# Tuning a nanobody against a Rhodococcus TetR/AcrR regulator

The starting design is a nanobody (VHH) that rests all three CDR loops on a mostly helical face of its target, a TetR/AcrR family transcriptional regulator from Rhodococcus.

Target sequence: MAGAEAISQNSRDHLMNVAEELMAAQGYHRTSIADIRRASGLPVGSIYHHFKSKSGLLAAVIERGSRKFFANLPRAVNISGSTEEAMRAYWSAAAATIAEHISYFQLEADIVWHGAADPELAAVVAKATGYARDQLVDVIEPFAQEAGVVDPRAFAVELALTSVTFVRGAVIESGGDAAYLERKIGALYRMLRADIVAQGAGRGASP

Starting nanobody: DVQLQASGGGSVQAGGSLRLSCVASQNPRFFLEVGWYRQVPGSQRERVALIRFGKTEYAGSVEGRFTISRDNAKNSIYLQMNNLKPEDSAVYYCRAYAFDDYWGQGTQVTVSS

Predicted structure:
């Protein structure tokens, strides 16, 4: 019983690994179920059994990729120092590790660009965006609150969504270049910090 | 705030070895760059070795003799220095970069002829 479940999980994970590699390399629309069958060595029925559709497989790949990236970042509660230091440590860790997750980010950017009019792809994007937003709010909101921002959660949500958009653009332009991504995420961090400080000081909320 | 504590310096004769250690207040995997620099009085600090994006780089004068490494579980960055020469005498500083620069207080290395 445990052996059969482990074998089924191995097949599921293998399909996701193959699909991620192919879709990141040639794009979602240019990757067929037949391509996945050939590369995985598993029958088409296994693909439909685990994922119901190509878009279901994509959704699983995207969900796994986003969870892997954010799981590798330091949690705000475990970072010593001020809330500002926690934000700096989080964003520097993101900059240090994003290139290791480049296939996920490239695939995500592909489905944002090519899937804007496709409701199934739009749903995958919306879920990934919401997950990333929630992760980023957890590190932005404490600094915004300590800085004195009025309604710090709403402000953090706006900055988190802006960050998601910015990183997608940086990934598209990077070609996977880690130094480029470091510079862009560094610039993003500095802009976010400056905005939080200004809003907390009342500069953006002047009467 | 990131704090770095360097140690392991001392006096050795030429041809000897030393291992420098730098303990960080947080896990070094979260630094964009970690490295070792050295300075003699009256000169600018010069880069000796660094780790960036998983790759090591060395100054030409130390390549083949020095090895930088890190142990994330121990929050530590190391510099193994072999076949030391009198010109390696300096104060050695560890550095970490995470959108800001953090420096250790330095440890003296003295290599006698």
């Amino acid at each position: 019983m445990a052996g059969a479940e482990a074998i089924s999980q191995n097949s599921r994970d293998h399909l996701m690994n193959v699909a991620e590699e192919l879709m990141a390399a040639q794009g979602y629309h240019r990757t067929s179920i037949a391509d996945i069958r050939r590369a995985s060595g598993l029958p088409v029925g296994s693909i439909y059994h685990h994922f119901k559709s190509k878009s279901g497989l994509l959704a699983a790949v995207i969900e796994r990729g986003s969870r892997k990236f954010f799981a590798n970042l330091p949690r705000a509660v475990n970072i010593s120092g001020s809330t500002e230091e926690a934000m700096r440590a989080y964003w520097s860790a993101a900059a240090a590790t994003i290139a290791e997750h480049i296939s996920y980010f490239q695939l995500e950017a592909d489905i944002v660009w090519h899937g804007a009019a496709d409701p199934e792809l739009a749903a995958v994007v919306a879920k990934a965006t919401g997950y990333a937003r929630d992760q980023l709010v957890d590190v932005i909101e404490p600094f915004a609150q300590e800085a004195g921002v009025v309604d710090p959660r709403a402000f953090a949500v706006e900055l988190a969504l802006t960050s998601v958009t910015f990183v997608r653009g940086a990934v598209i332009e990077s070609g996977g270049d880690a130094a480029y991504l470091e510079r862009k995420i560094g610039a993003l961090y500095r802009m976010l910090r400056a905005d939080i400080v200004a809003q907390g000081a009342g500069r953006g909320a002047s009467p | 705030d990131v704090q770095l504590q360097a140690s392991g310096g001392g006096s050795v004769q030429a041809g000897g070895s030393l291992r420098l250690s730098c303990v960080a207040s947080q896990n070094p995997r979260f630094f964009l760059e970690v490295g070792w620099y050295r300075q003699v009085p009256g000169s600018q600090r010069e880069r000796v070795a660094l780790i960036r994006f998983g790759k090591t780089e060395y100054a030409g004068s130390v390549e083949g003799r020095f090895t930088i490494s890190r142990d994330n579980a121990k929050n530590s960055i190391y510099l193994q220095m072999n076949n030391l020469k009198p010109e390696d005498s300096a104060v050695y500083y560890c550095r970490a970069y995470a959108f800001d620069d953090y420096w250790g207080q330095g440890t003296q290395v003295t290599v006698s002829s």

Numbering runs sequentially along each chain, with no antibody scheme, and residues are the nanobody's unless marked as the target's. CDR1 reaches from the target loop around P74 across target S92 to A96, CDR2 sits by target E182, and CDR3 lies against target W91 and Y189.

Each step modifies the template, meaning the best design so far. All structures and outcomes here are computed predictions, with no experiment behind them.

## The starting contacts of the three loops

The first step is F30R, in CDR1, where the phenylalanine lies against target P74 and A93. The result is a poorer predicted binder. The arginine cannot be placed reliably, but a charged group probably suits this nonpolar patch less well than a ring.

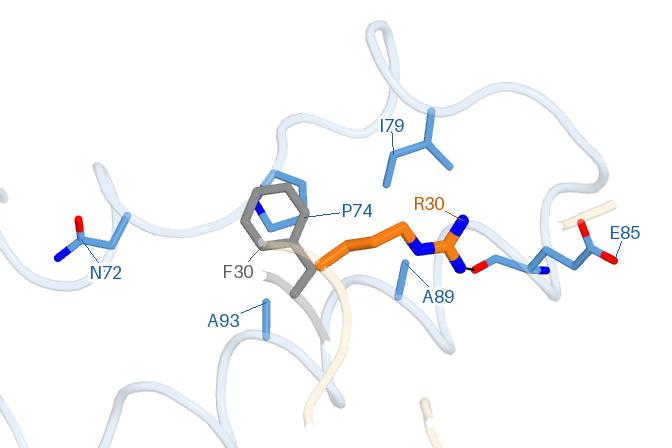
F30R near target P74, I79 and A93, with the old side chain gray, the new one orange and target residues blue. Only one of the repeated predictions is pictured each time, with dashes for its possible hydrogen bonds; only those that persist from model to model count as bonds in the text.

F30Q replaces the same ring with a neutral amide. This too is a poorer predicted binder. Its geometry is uncertain, though the two results suggest that losing hydrophobic surface matters, with or without added charge.

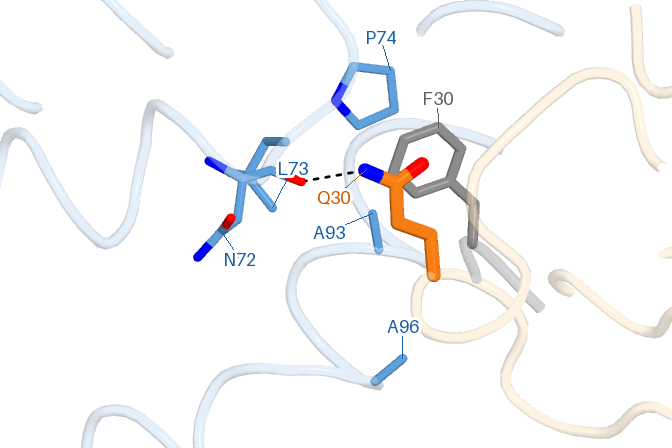
F30Q beside target L73, P74 and A93.

R29K changes an arginine that hydrogen-bonds to the backbone of target N72. Predicted binding is about the same, so the template keeps R29. Lysine only grazes target N72, A96 and T97, which implies that the hydrogen bond contributes little.

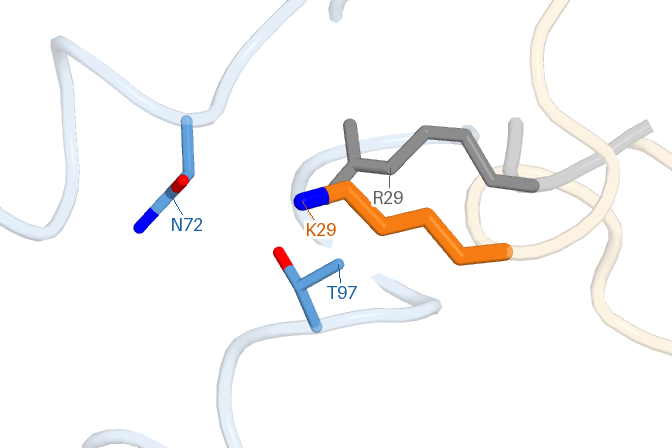
R29K with target N72 and T97.

In CDR3, F99I replaces a ring nestled among target W91, S92, A95, I185, G186 and Y189. It is a much poorer predicted binder, with no dependable placement. Isoleucine is hydrophobic too, but is probably too short and branched to fill this pocket between helices.

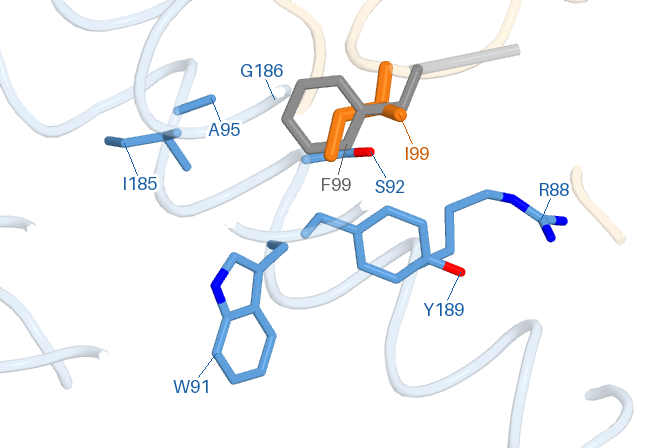
F99I among target W91, S92, I185, G186 and Y189.

R52E reverses the charge of the CDR2 residue that forms a salt bridge with target E182. The variant is a poorer predicted binder. Its contacts are unresolved, but repulsion between two carboxylates is a likely cause.

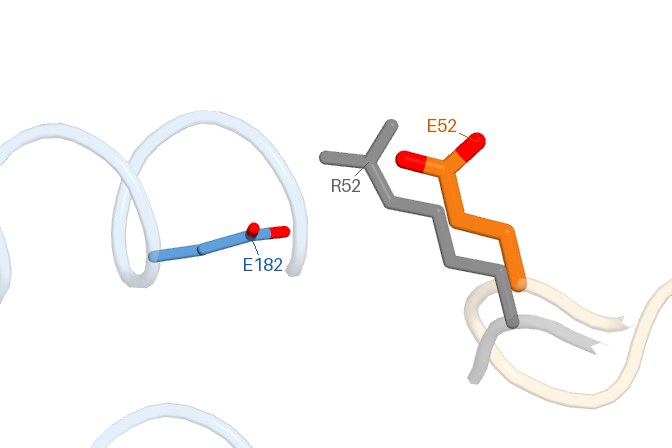
R52E and target E182.

L32R+Y97K changes a leucine lying on target S92, A95, A96 and E182, and a tyrosine that just brushes that glutamate. The pair gives a poorer predicted binder, leaving the starting design as the template. Neither new side chain has a trustworthy position. Burying charge may cost more than the nearby acid repays, though either replacement could be responsible.

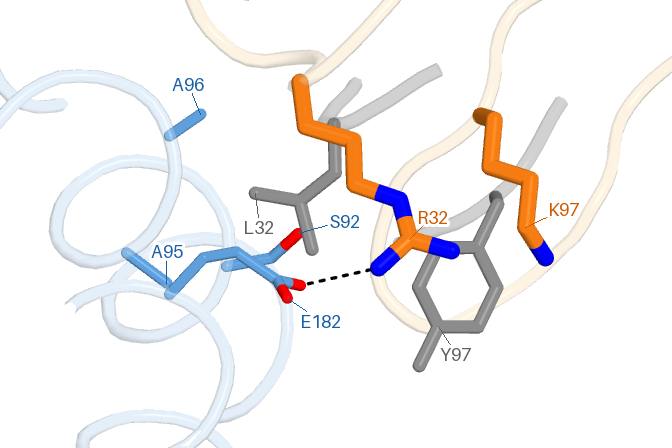
L32R+Y97K near target S92, A95, A96 and E182.

## The start of CDR1

Q26W replaces a glutamine that makes only glancing contact with target A89. This is a much better predicted binder and becomes the template. The tryptophan rests against target I79, E85 and A89, and F30 now reaches target I79 too. The large indole probably covers surface that glutamine leaves unused.

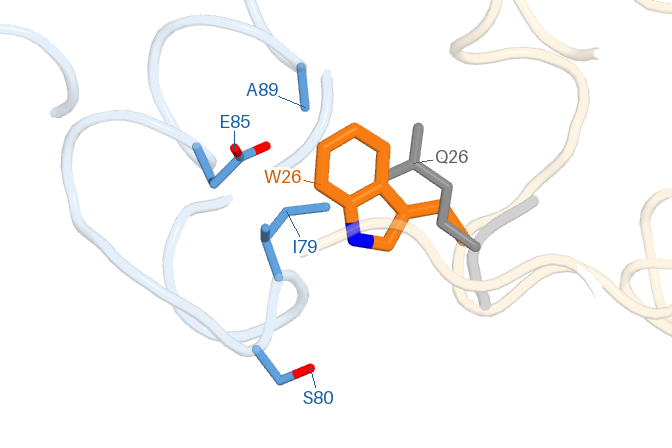
Q26W beside target I79, E85 and A89.

## CDR3 and its pocket

Y97N+A98G alters two lightly engaged residues: Y97 skims target S92 and E182, and A98 skims target R88 and S92. The outcome is a much poorer predicted binder whose arrangement is uncertain. These residues may support the loop that presents F99, but their effects cannot be separated here.

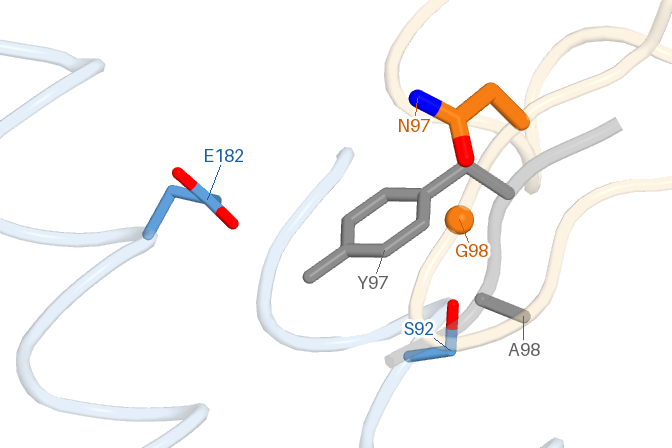
Y97N+A98G with target S92 and E182.

A98P changes only the alanine near target R88 and S92. It is also a much poorer predicted binder, again without a reliable structure. Proline restricts the backbone and removes its amide hydrogen, so a disturbed loop shape could explain both steps.

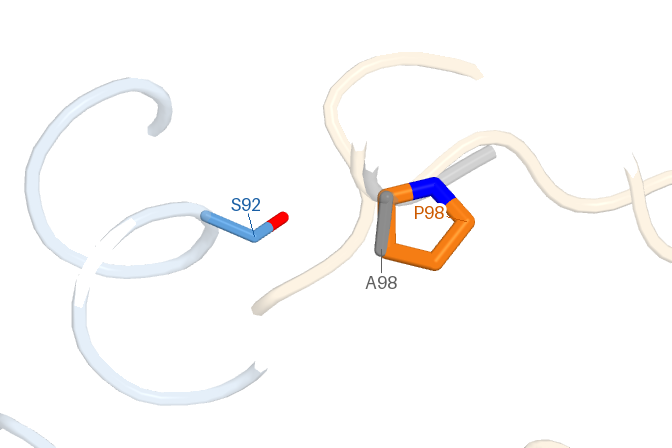
A98P near target S92.

F99M replaces the ring that, in this template, contacts target W91, S92, I185, G186 and Y189. The design is a poorer predicted binder, so F99 stays. Methionine keeps most of these neighbours, gaining target R88 and losing target I185. Elsewhere, D1 meets target E85 and F30 leaves target I79. A flexible chain seems to fit the pocket better than isoleucine, but less well than a flat ring.

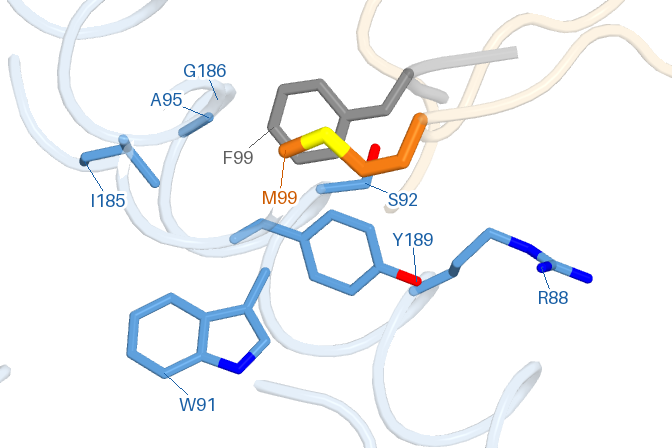
F99M among target R88, W91, I185 and Y189.

## CDR2 and the middle of CDR1

R52H revisits the arginine paired with target E182. It is a comparable predicted binder, and R52 is retained. Histidine hydrogen-bonds to the same glutamate, suggesting that a polar partner can serve without a full positive charge.

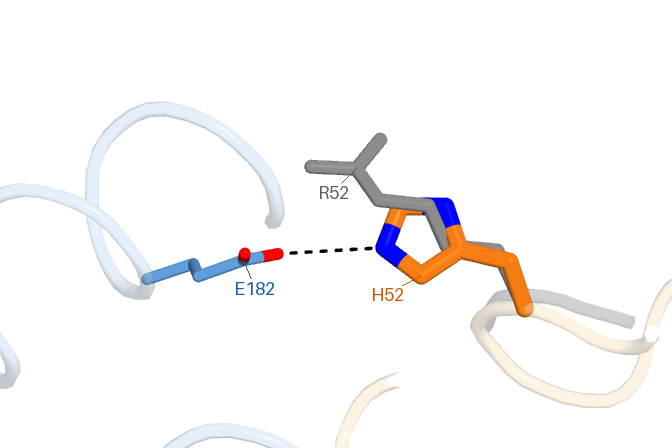
R52H and target E182.

F30Y+F53Y adds hydroxyls to two rings: F30, on target P74, I79 and A93, and F53, on target A178, A179 and E182. Together they make a better predicted binder, and both enter the template.

Y30 keeps its contacts, including a backbone hydrogen bond to target S92, and adds target L73 and A89 plus a bond between its backbone and that of target A93. Y53 trades target A179 for A99 and hydrogen-bonds to target E182, while D100 gains a salt bridge with target R88. Tyrosine plausibly preserves aromatic packing while offering a polar tip, but neither replacement can be credited alone.

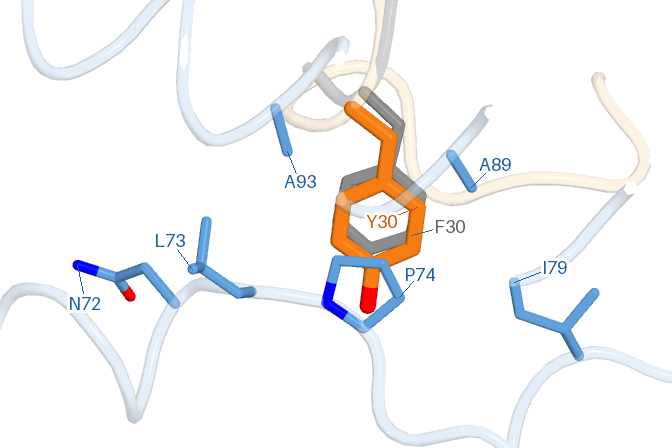
F30Y among target L73, P74, I79, A89 and A93.

L32I reshapes a residue that touches target A95, A96 and E182 and makes a backbone hydrogen bond to target S92. This yields a better predicted binder and is carried forward. Isoleucine sits against target S92, A95 and E182, and the D100 salt bridge disappears. The contacts do not clearly explain the gain, though branching nearer the backbone may fit more snugly.

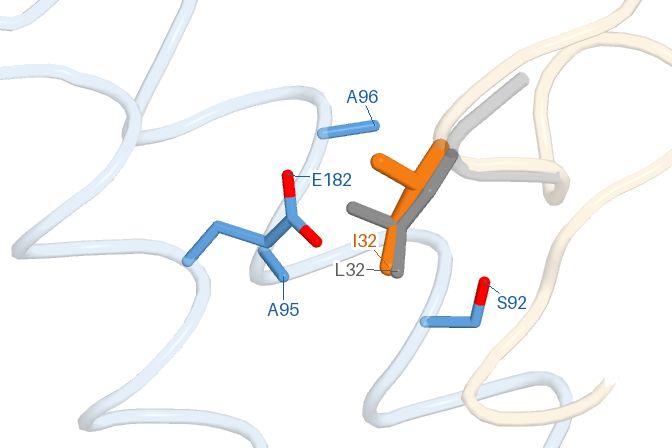
L32I with target S92, A95, A96 and E182.

## Along the rest of CDR1

F31G removes a ring that only brushes target S92 and A96. It is a much poorer predicted binder, with no well-defined placement. The ring may brace CDR1 between Y30 and I32, where glycine would let the loop flex.

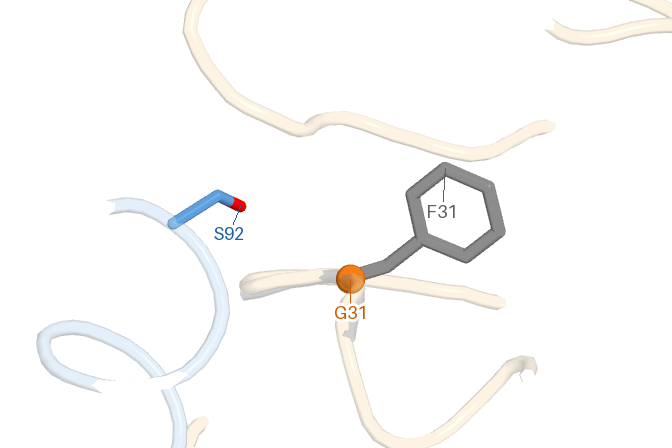
F31G near target S92.

F31A trims the same ring to a methyl group. The result is a poorer predicted binder, so F31 remains. Alanine still grazes target S92 and A96, and Y53 gains packing against target E182. However, W26 loses its packing against target E85 and R88, and D1 loses a salt bridge it has in the template with target R88. These distant changes fit a structural role that alanine serves somewhat better than glycine.

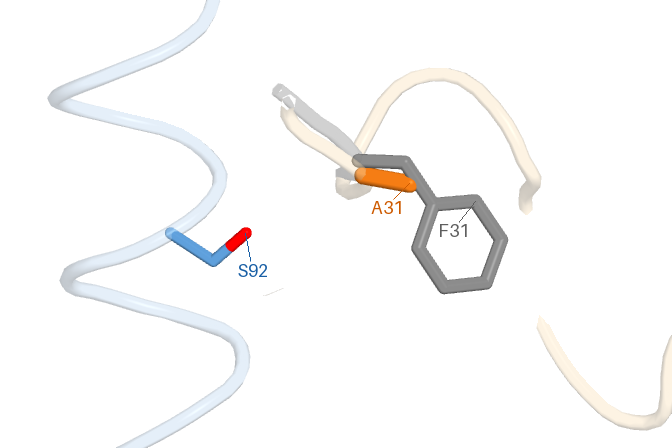
F31A near target S92.

V34I enlarges a residue with no consistent target contact. Predicted binding is essentially unchanged, and V34 stays. Y53 gains packing against target E182, but the isoleucine itself stays out of the interface, which probably explains the indifference.

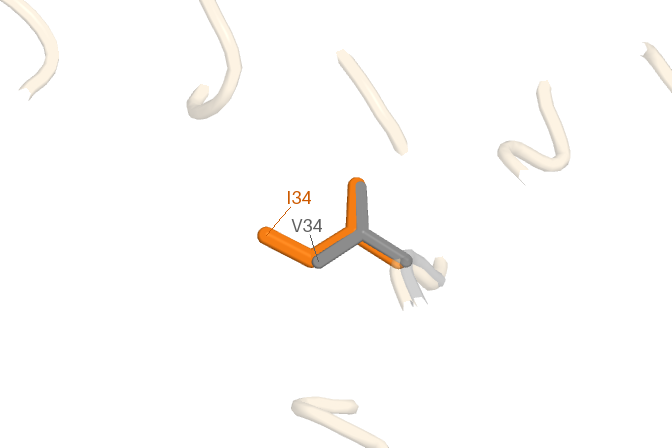
V34I, with no target residue close enough to draw.

W26N+R29F replaces the tryptophan, which now lies on target E85, R88 and A89 and hydrogen-bonds to that glutamate, along with the arginine resting on target N72. This is a much poorer predicted binder, and the template stands. N26 makes no lasting contact, and F29 merely skims target N72 and A93. D1 loses its salt bridge, Y30 loses its backbone bond to target A93, and Y53 shifts its packing from target A99 to E182. Given the Q26W result, losing the indole is the likelier cause, although R29F is not tested alone.

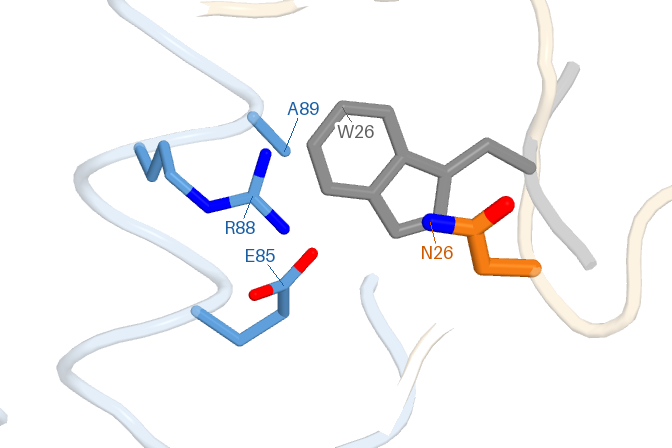
W26N beside target E85, R88 and A89.

## The whole interface

The best design carries Q26W+F30Y+L32I+F53Y. It is a much better predicted binder than the start, with a confidently modelled interface.

Final nanobody: DVQLQASGGGSVQAGGSLRLSCVASWNPRYFIEVGWYRQVPGSQRERVALIRYGKTEYAGSVEGRFTISRDNAKNSIYLQMNNLKPEDSAVYYCRAYAFDDYWGQGTQVTVSS

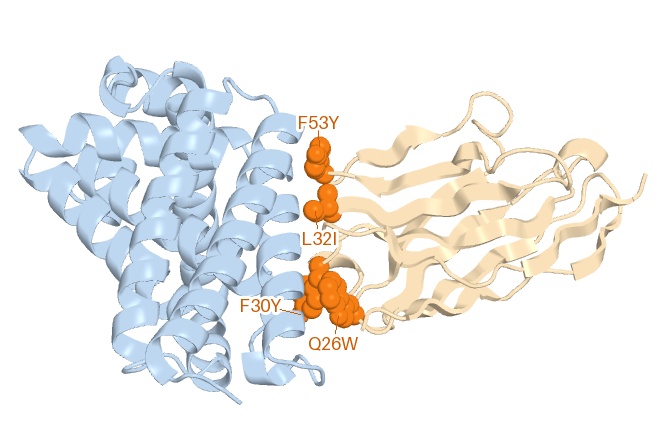
The final complex, with the target pale blue, the nanobody pale orange and side chains that differ from the start as orange spheres.

Against this target, the predictions favor aromatic packing spread over all three loops. That means tryptophan at 26 over target E85 and A89, a ring at 30 against target P74, I79 and A93, and phenylalanine at 99 in the pocket by target W91 and Y189. Tyrosines at 30 and 53 are favored as a pair, and isoleucine is preferred to leucine at 32. Target E182 is best met by a hydrogen-bond donor at 52, either arginine or histidine.

The predictions tolerate conservative replacements at 29 and 34. They disfavor nonaromatic polar residues at 30, an acid at 52, and aliphatic substitutes at 99. They also favor leaving F31 and the Y97 and A98 pair alone: these residues hardly touch the target, but probably hold the contacting side chains in place.